# Nanobody design against a Cohaesibacter response regulatory domain-containing protein

The target was a response regulatory domain-containing protein from Cohaesibacter, possibly a single domain of it.

Target sequence: MTTIEPNFLIVESWYVVALELQYHVERFFGGRCRIVSSNDLDAVLLGEGAFACIICDTGPVQDLPDDFLRAIQVSKIPLVFTTSCDTFLMGVPGFETVPVLGKPYQVHDLVKAITMVMRASSVPPDSSAQQ

Starting nanobody, numbered sequentially along the chain: QVQLQESGGGLVQAGGSLRLSCAASRSISSFLAMNWYRQPPGMQRELVATIVGGGLTDYADSVKGRFTISRDRARNTVYLQMNSLKPEDTGVYYCNAVSAGNANRGVEAYWGQGTQVTVSS

Backbone model:
């Protein structure tokens, strides 16, 4: 089966920034990104795709709808925040374990953060059954 | 169904080298990332090395400069070359792969059964 459905969701209102992020994510992980502005967020998006990771710009904090943030938490889809706001560099309230990348970030740090959250979202299989 | 099988562990003296292999039952090009972990005796499992689909690698600070992760896509195998081994590197080494999940599930992770590495002083 050929899958062309996006593996990554980018929430970013500055379209040039979103395109640069898409380029790096697709280069290092493959698959496809879906780009959504924070103004166009809809929690239904999370139910329509098989996203391996969400990369979400915090923007001004008031632009992220509470129902979308709650849907992210329920979905358990791996999440990385990006931000230009100094207040969020220490963590986003309610998402204290989620890594936050301050803009400008290095590509290596972006790839590391995405890999880390994808890794952390899983539990090991029963290791006693594998021998 | 994905299976990962580690090999290449053993007993080695400090300063020595080992090369671990992790053979996958499907194309490793389909994974978003592959990782090596280790579990030292009496401790929690810890990340050692990562290689992502595009080839970028990263390492735990304790192994940088001594360990190298690599892959052979034709053989569906990921390797961990371990040089200048120390007794602190002793543990069970696990291979791990991460792929996109089915719709609405994000990621799936697969684990090998592990291979023992023992470094004597």
């Amino acid at each position: 089966m050929t899958t062309i459905e996006p593996n990554f969701l980018i929430v970013e209102s500055w379209y040039v920034v979103a395109l640069e992020l898409q380029y790096h994510v697709e280069r290092f992980f493959g698959g496809r990104c879906r780009i959504v502005s924070s103004n166009d967020l809809d929690a239904v998006l999370l139910g329509e795709g098989a996203f391996a990771c969400i990369i979400c710009d915090t923007g001004p904090v008031q632009d992220l709808p509470d129902d979308f943030l709650r849907a992210i938490q329920v979905s358990k889809i791996p999440l990385v925040f990006t931000t230009s706001c100094d207040t969020f560099l220490m963590g986003v309230p309610g998402f204290e374990t989620v890594p936050v990348l301050g803009k400008p970030y290095q590509v290596h740090d972006l790839v590391k953060a995405i890999t880390m959250v994808m890794r952390a979202s899983s539990v090991p299989p029963d290791s006693s059954a594998q021998q | 169904q994905v299976q990962l099988q580690e090999s290449g562990g053993g007993l080695v003296q400090a300063g020595g080298s080992l090369r671990l292999s992790c053979a996958a039952s499907r194309s490793i090009s389909s994974f978003l990332a592959m990782n090596w972990y280790r579990q030292p005796p009496g401790m929690q499992r810890e990340l050692v090395a990562t290689i992502v689909g595009g080839g970028l690698t990263d390492y735990a600070d304790s192994v940088k400069g001594r360990f190298t992760i690599s892959r052979d896509r034709a053989r569906n195998t990921v390797y961990l070359q371990m040089n200048s081994l120390k007794p602190e590197d002793t543990g069970v080494y696990y291979c791990n792969a991460v792929s996109a999940g089915n719709a609405n599930r994000g990621v799936e992770a697969y684990w090998g059964q592990g291979t023992q590495v023992t470094v004597s002083s």

All structures, and all verdicts on whether a change helped, hurt or preserved binding, were computed rather than measured.

## Round 1: valine 107 to histidine

The variant with valine 107 changed to histidine was predicted to bind far worse than the starting design. Val107, in the binder's CDR3, had rested against the target's Ala52, Pro78 and Met118, whereas the histidine variant could not be placed on the target with confidence. That nonpolar patch probably suited a compact aliphatic side chain better than a larger, polar ring. Valine stayed.

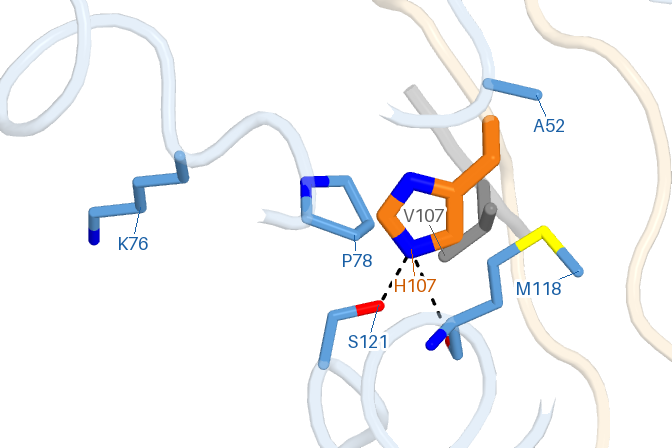
Binder valine 107 (gray) to histidine (orange), with target residues including Ala52, Pro78 and Met118 in blue. Each close-up shows one of several predicted models, with close polar atoms joined by dashes; the discussion ignores those that don't recur across predictions.

## Round 2: glycine 106 to methionine

Glycine 106 to methionine was evaluated next, and this binder was modelled as binding much more weakly than the running best, still the starting design. Gly106 in CDR3 had only grazed the target's Ala50, Phe51 and Ala52. With methionine, no reliable binding arrangement emerged, so there were no new contacts to explain the drop. The change was discarded.

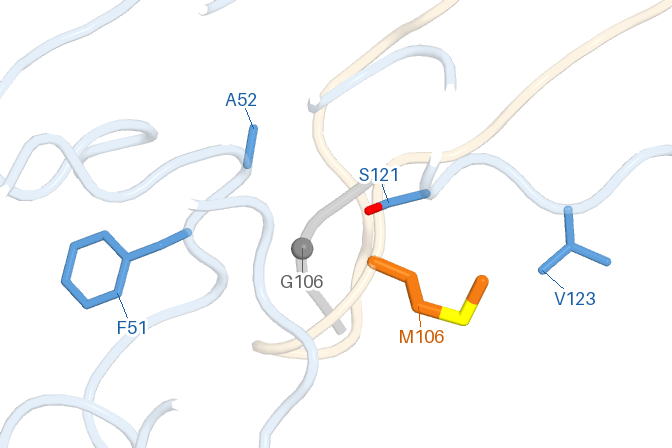
Binder glycine 106 to methionine, near target Phe51, Ala52, Ser121 and Val123.

## Round 3: glutamate 108 to isoleucine

The variant changing glutamate 108 to isoleucine was expected to show stronger binding than the running best. Glu108 in CDR3 had made no lasting contact, while isoleucine settled against the target's Pro125. The binder's Tyr110 also reached Pro125, and its Val107 and Ala109 formed backbone hydrogen bonds with target Val123, although binder Asn35 lost its packing with target Arg119.

A proline ring offers a nonpolar surface, and isoleucine favors an extended backbone. Together these properties may have helped CDR3 pair, like a strand, with the target's C-terminal tail. This variant became the running best.

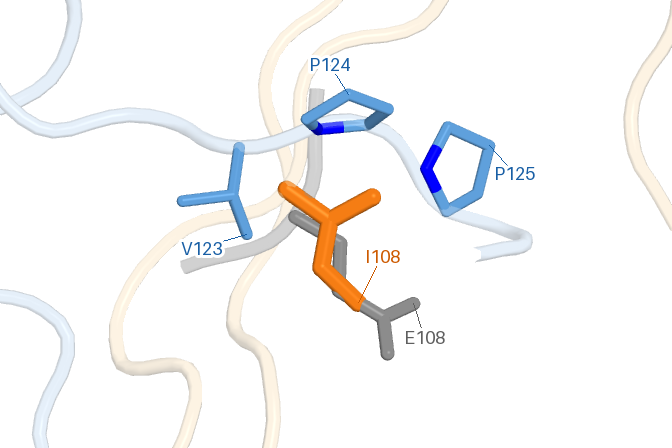
Binder glutamate 108 to isoleucine, beside target Val123, Pro124 and Pro125.

## Round 4: glycine 106 to valine

Glycine 106 to valine was classed as lowering predicted affinity. The glycine had lightly touched the target's Phe51 and Ala52, and valine merely brushed target Val123 instead. Such faint contacts did not explain the loss, though a side chain branched so close to the backbone may have fitted this part of the loop poorly. Glycine stayed.

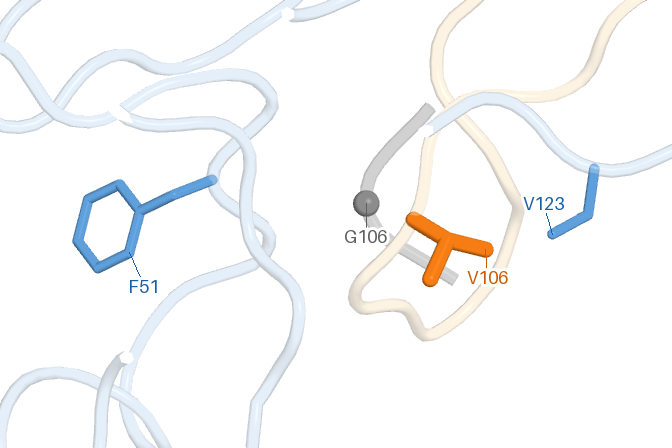
Binder glycine 106 to valine, with target Phe51 and Val123.

## Round 5: threonine 57 to serine

When the binder carried the change of threonine 57 to serine, its computed affinity held about steady. Neither side chain at this CDR2 position engaged the target consistently, so removing a methyl group while keeping the hydroxyl presumably mattered little. The running best kept threonine.

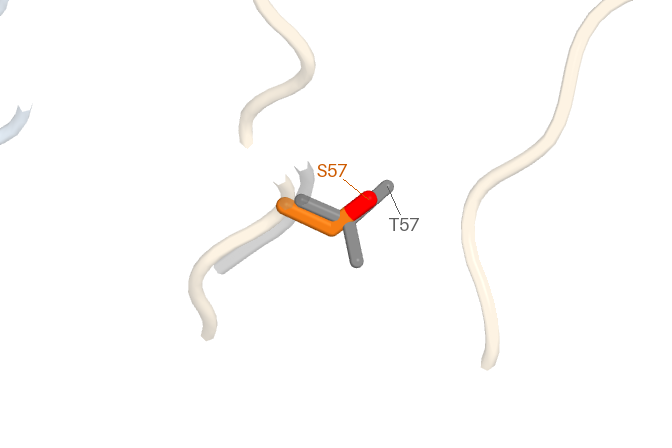
Binder threonine 57 to serine, with no target residue close enough to be drawn.

## Round 6: threonine 50 to leucine

The variant with threonine 50 changed to leucine was predicted to bind the target far worse. Thr50 in CDR2 had hydrogen-bonded to the target's Arg119. Leucine, which has no hydroxyl, leaned on target Thr115 instead, and the binder shifted position. Its framework Leu47 lost Arg119, and its Val107 lost both packing with target Ser122 and the backbone bond to target Val123.

New contacts from binder Asp58, Val98 and Trp111 to target His108, Met118 and Pro124, respectively, did not compensate. The arginine seemed to need a small polar partner here, and the change was rejected.

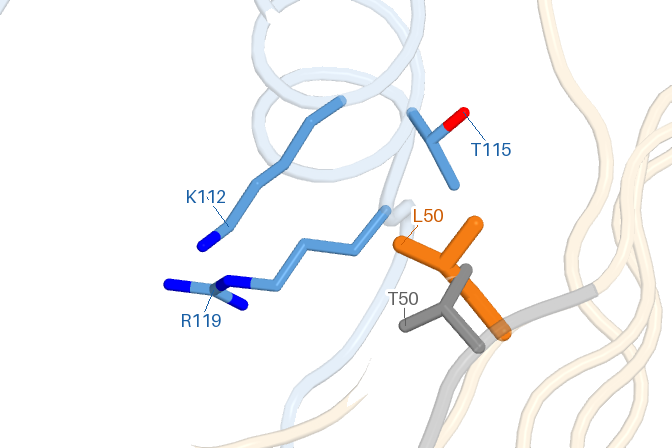
Binder threonine 50 to leucine, facing target Lys112, Thr115 and Arg119.

## Round 7: alanine 100 to glycine

With alanine 100 changed to glycine, the binder was modelled as binding much more weakly than the running best. Ala100 in CDR3 had only skimmed the target's Asn7, Ala50 and Ala52, and glycine still skimmed Asn7 and Ala52. That small difference hardly accounted for so large a drop. Losing the methyl group may have loosened the loop or left a gap against the target. The glycine was not kept.

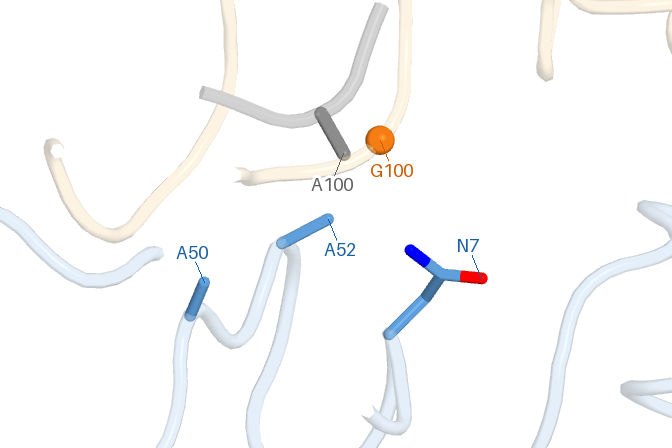
Binder alanine 100 to glycine, near target Asn7, Ala50 and Ala52.

## Round 8: alanine 100 to phenylalanine

Alanine 100 to phenylalanine was expected to give stronger binding than the running best. Where alanine had made only glancing contact, the aromatic ring lay against the target's Asn7, Phe8, Gly30, Gly31 and Ala52. The binder's Leu32 gave up its own contact with Phe8.

Glycines and alanines leave room at a protein surface, and the ring probably filled space that alanine had left open and glycine could not fill. Phe100 joined Ile108 in the running best.

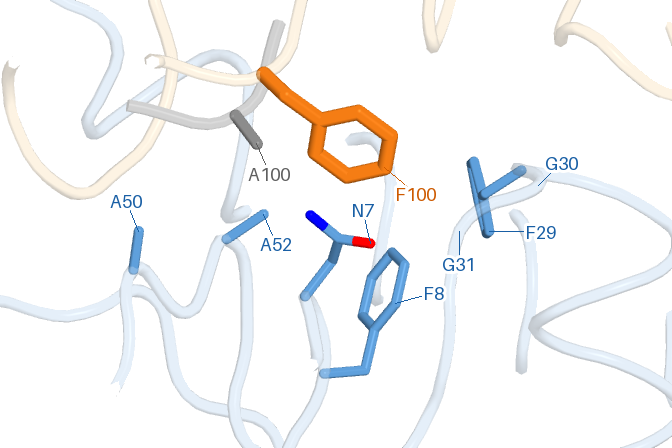
Binder alanine 100 to phenylalanine, among target Asn7, Phe8, Gly30, Gly31 and Ala52.

## Round 9: glycine 106 to tyrosine

Glycine 106 to tyrosine was classed as roughly preserving predicted affinity. Glycine's faint contacts with target Ala50, Phe51 and Ala52 gave way to tyrosine packing against target Val123. Meanwhile the binder's Phe100 exchanged target Phe8 and Gly31 for Ala50 and Phe51.

Since this large ring was tolerated, bulk alone could not readily explain the methionine and valine results, although each was tested on a different version of the binder. Glycine remained in the running best.

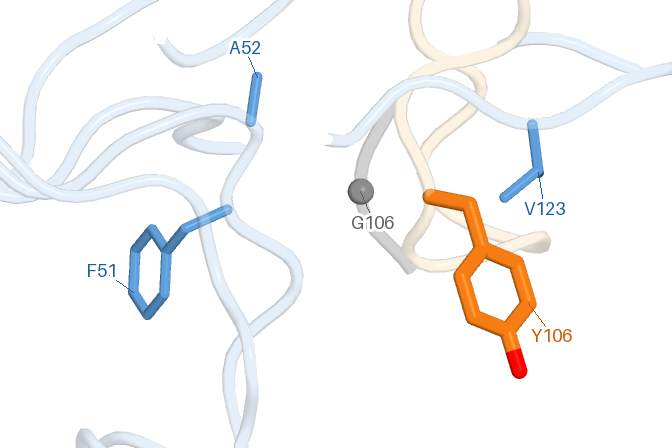
Binder glycine 106 to tyrosine, with target Phe51, Ala52 and Val123.

## Round 10: leucine 32 to asparagine

When the binder carried leucine 32 to asparagine, its computed affinity fell sharply. Leu32 in CDR1 had nestled against the target's Phe29 and Met118, and the asparagine variant yielded no trustworthy model of the complex. Asparagine is close to leucine in size, but its amide needs hydrogen-bond partners that those greasy side chains probably could not supply. Leucine was retained.

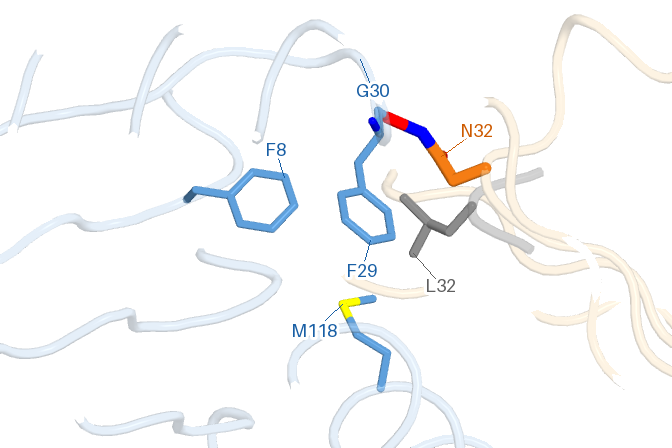
Binder leucine 32 to asparagine, near target Phe8, Phe29, Gly30 and Met118.

## Round 11: alanine 109 to serine

The variant with alanine 109 changed to serine was predicted to bind about as well as the running best. Serine kept this CDR3 position's backbone bond to target Val123 and added a hydrogen bond to target Ser122. The binder's Asn35 and Tyr37 gained hydrogen bonds to target Arg119, while its Gly53 lost a backbone bond to target Phe28. The new bonds may have done little more than replace bonds to water. The change was not adopted.

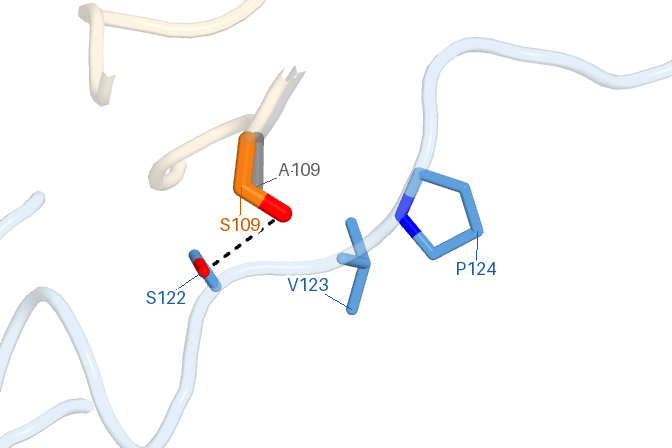
Binder alanine 109 to serine, alongside target Ser122, Val123 and Pro124.

## Round 12: glycine 53 to lysine

Glycine 53 to lysine gave a binder modelled as binding more strongly than the running best. Gly53 in CDR2 had made a backbone hydrogen bond with target Phe28, and lysine traded it for packing against target Phe29. The binder's Asp58 gained a hydrogen bond to target His108, and its Phe100 moved from target Asn7, Phe8 and Gly31 toward Ile4 and Pro6.

Lysine's long hydrocarbon stem can cover an aromatic surface while its charged tip stays in water. That may have helped, though the adjustments elsewhere could also have contributed. Lys53 was carried forward with Phe100 and Ile108.

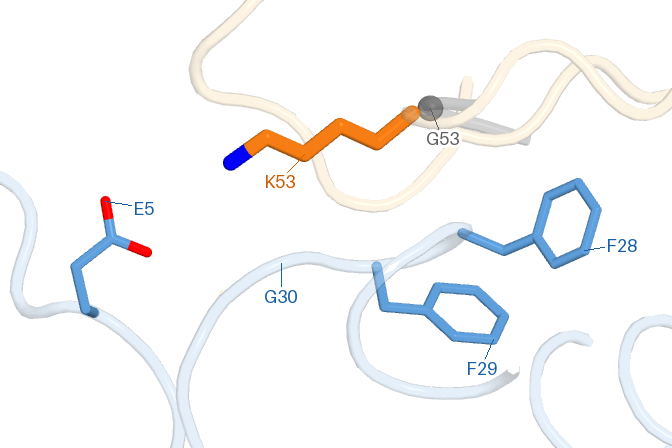
Binder glycine 53 to lysine, near target Glu5, Phe28, Phe29 and Gly30.

## Round 13: alanine 109 to serine, with Lys53 present

Alanine 109 to serine, now made on the Lys53 design, was expected to bind on par with the running best. Serine again preserved the backbone bond to target Val123 and added a hydrogen bond to target Ser122, this time without shifts elsewhere. The repeat suggested that the backbone pairing mattered more than the choice between these small side chains. Alanine stayed.

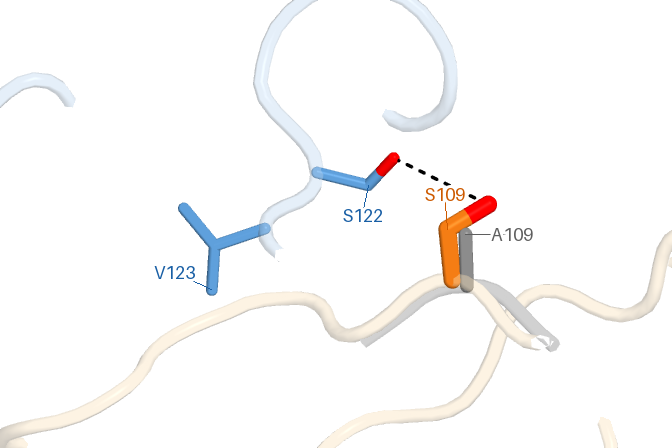
Binder alanine 109 to serine, beside target Ser122 and Val123.

## Round 14: asparagine 104 to arginine

Asparagine 104 to arginine was classed as leaving predicted affinity about the same. Neither residue at this CDR3 position held a contact with the target. The neighboring binder Arg105 gained a salt bridge to target Asp126, but a charge pair on a probably exposed tail may be worth little. The running best was unchanged.

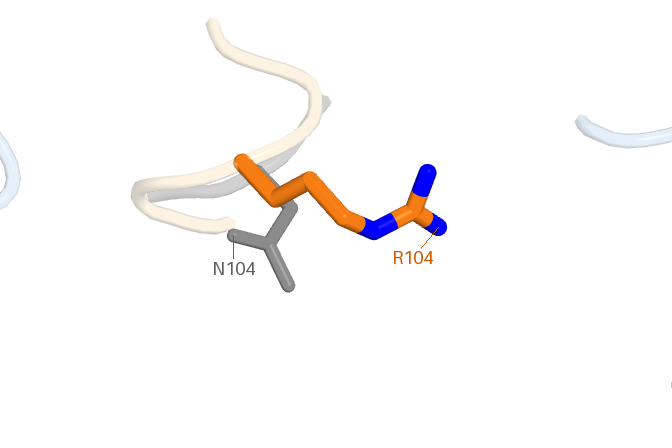
Binder asparagine 104 to arginine, with no target residue near enough to be drawn.

## Round 15: aspartate 58 to asparagine

When the binder carried aspartate 58 to asparagine, its computed affinity fell. Asp58 in CDR2 had packed against target His108 and Lys112, with a hydrogen bond to the histidine and a salt bridge to the lysine. Asparagine kept the hydrogen bond and still touched Lys112, but lost the salt bridge and the packing with His108.

Elsewhere, binder Tyr37 met target Arg119, the backbone of binder Thr57 bonded to His108, and binder Phe100 left target Ile4, Pro6 and Ala50 for Asn7. Because aspartate and asparagine are nearly the same shape, the missing charge was the likeliest cause of the drop. Aspartate stayed.

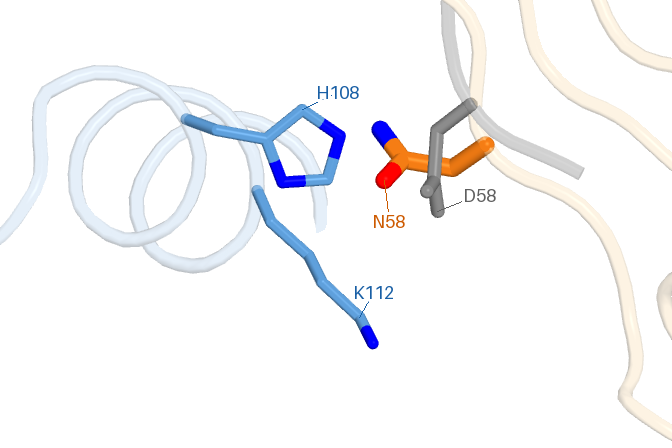
Binder aspartate 58 to asparagine, facing target His108 and Lys112.

## Round 16: arginine 105 to serine

The variant with arginine 105 changed to serine was predicted to bind about the same as the running best. Arg105 in CDR3 had hydrogen-bonded to the backbone of target Pro124 and lain against target Asp126, whereas serine only brushed target Val123. Target His108 also swapped its hydrogen bond with binder Asp58 for one with the backbone of binder Thr57. The arginine's contacts apparently contributed little, in keeping with round 14. The change was not carried forward.

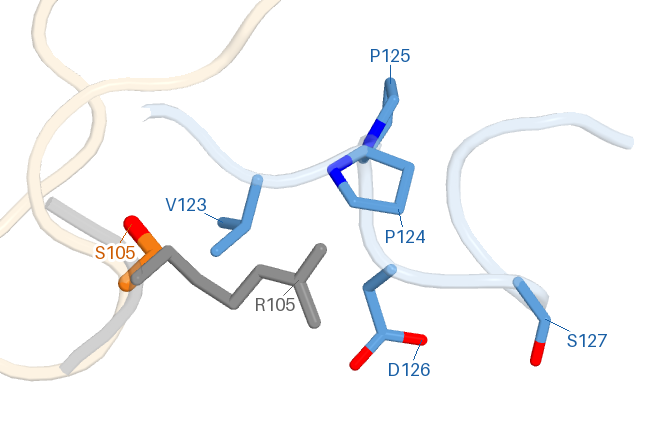
Binder arginine 105 to serine, along the target's tail from Val123 to Ser127.

## The final design

The best design overall came from round 12 and combined glycine 53 to lysine, alanine 100 to phenylalanine and glutamate 108 to isoleucine. It was predicted to bind far better than the starting nanobody, and its interface was modelled with confidence.

Final sequence: QVQLQESGGGLVQAGGSLRLSCAASRSISSFLAMNWYRQPPGMQRELVATIVKGGLTDYADSVKGRFTISRDRARNTVYLQMNSLKPEDTGVYYCNAVSFGNANRGVIAYWGQGTQVTVSS

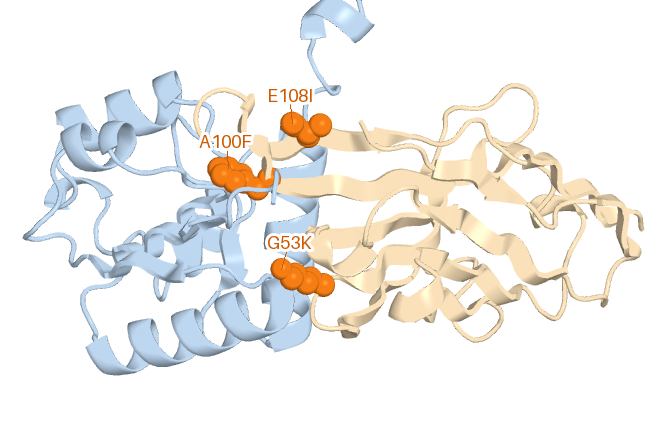
The whole final complex, with the target in pale blue, the binder in pale orange and the side chains that differ from the start as orange spheres.

## What this target wants from a binder

The predictions favored nonpolar cover for the target's hydrophobic face: leucine at binder position 32 against Phe29 and Met118, and valine at 107 against Ala52 and Met118. Binder Val52 and Leu56 added packing around target Phe28 and Val111, though neither was varied. An aromatic ring was favored at binder position 100, ending up against target Ile4, Pro6 and Ala50 to Ala52, as was lysine at 53 beside target Phe29.

Along the target's tail, the models favored isoleucine at binder position 108 against Pro125, with backbone bonds from binder positions 107 and 109 to Val123. The target's basic residues were best matched by polar partners, with binder Thr50 bonding to Arg119 and the negative charge of binder Asp58 meeting Lys112.

On the binder, the predictions argued against asparagine at 32, histidine at 107, leucine at 50, loss of the charge at 58, glycine at 100, and methionine or valine at 106. Positions 57, 104, 105 and 109 tolerated the changes tried, as 106 did tyrosine, but none of these improved predicted binding, even when a new contact appeared.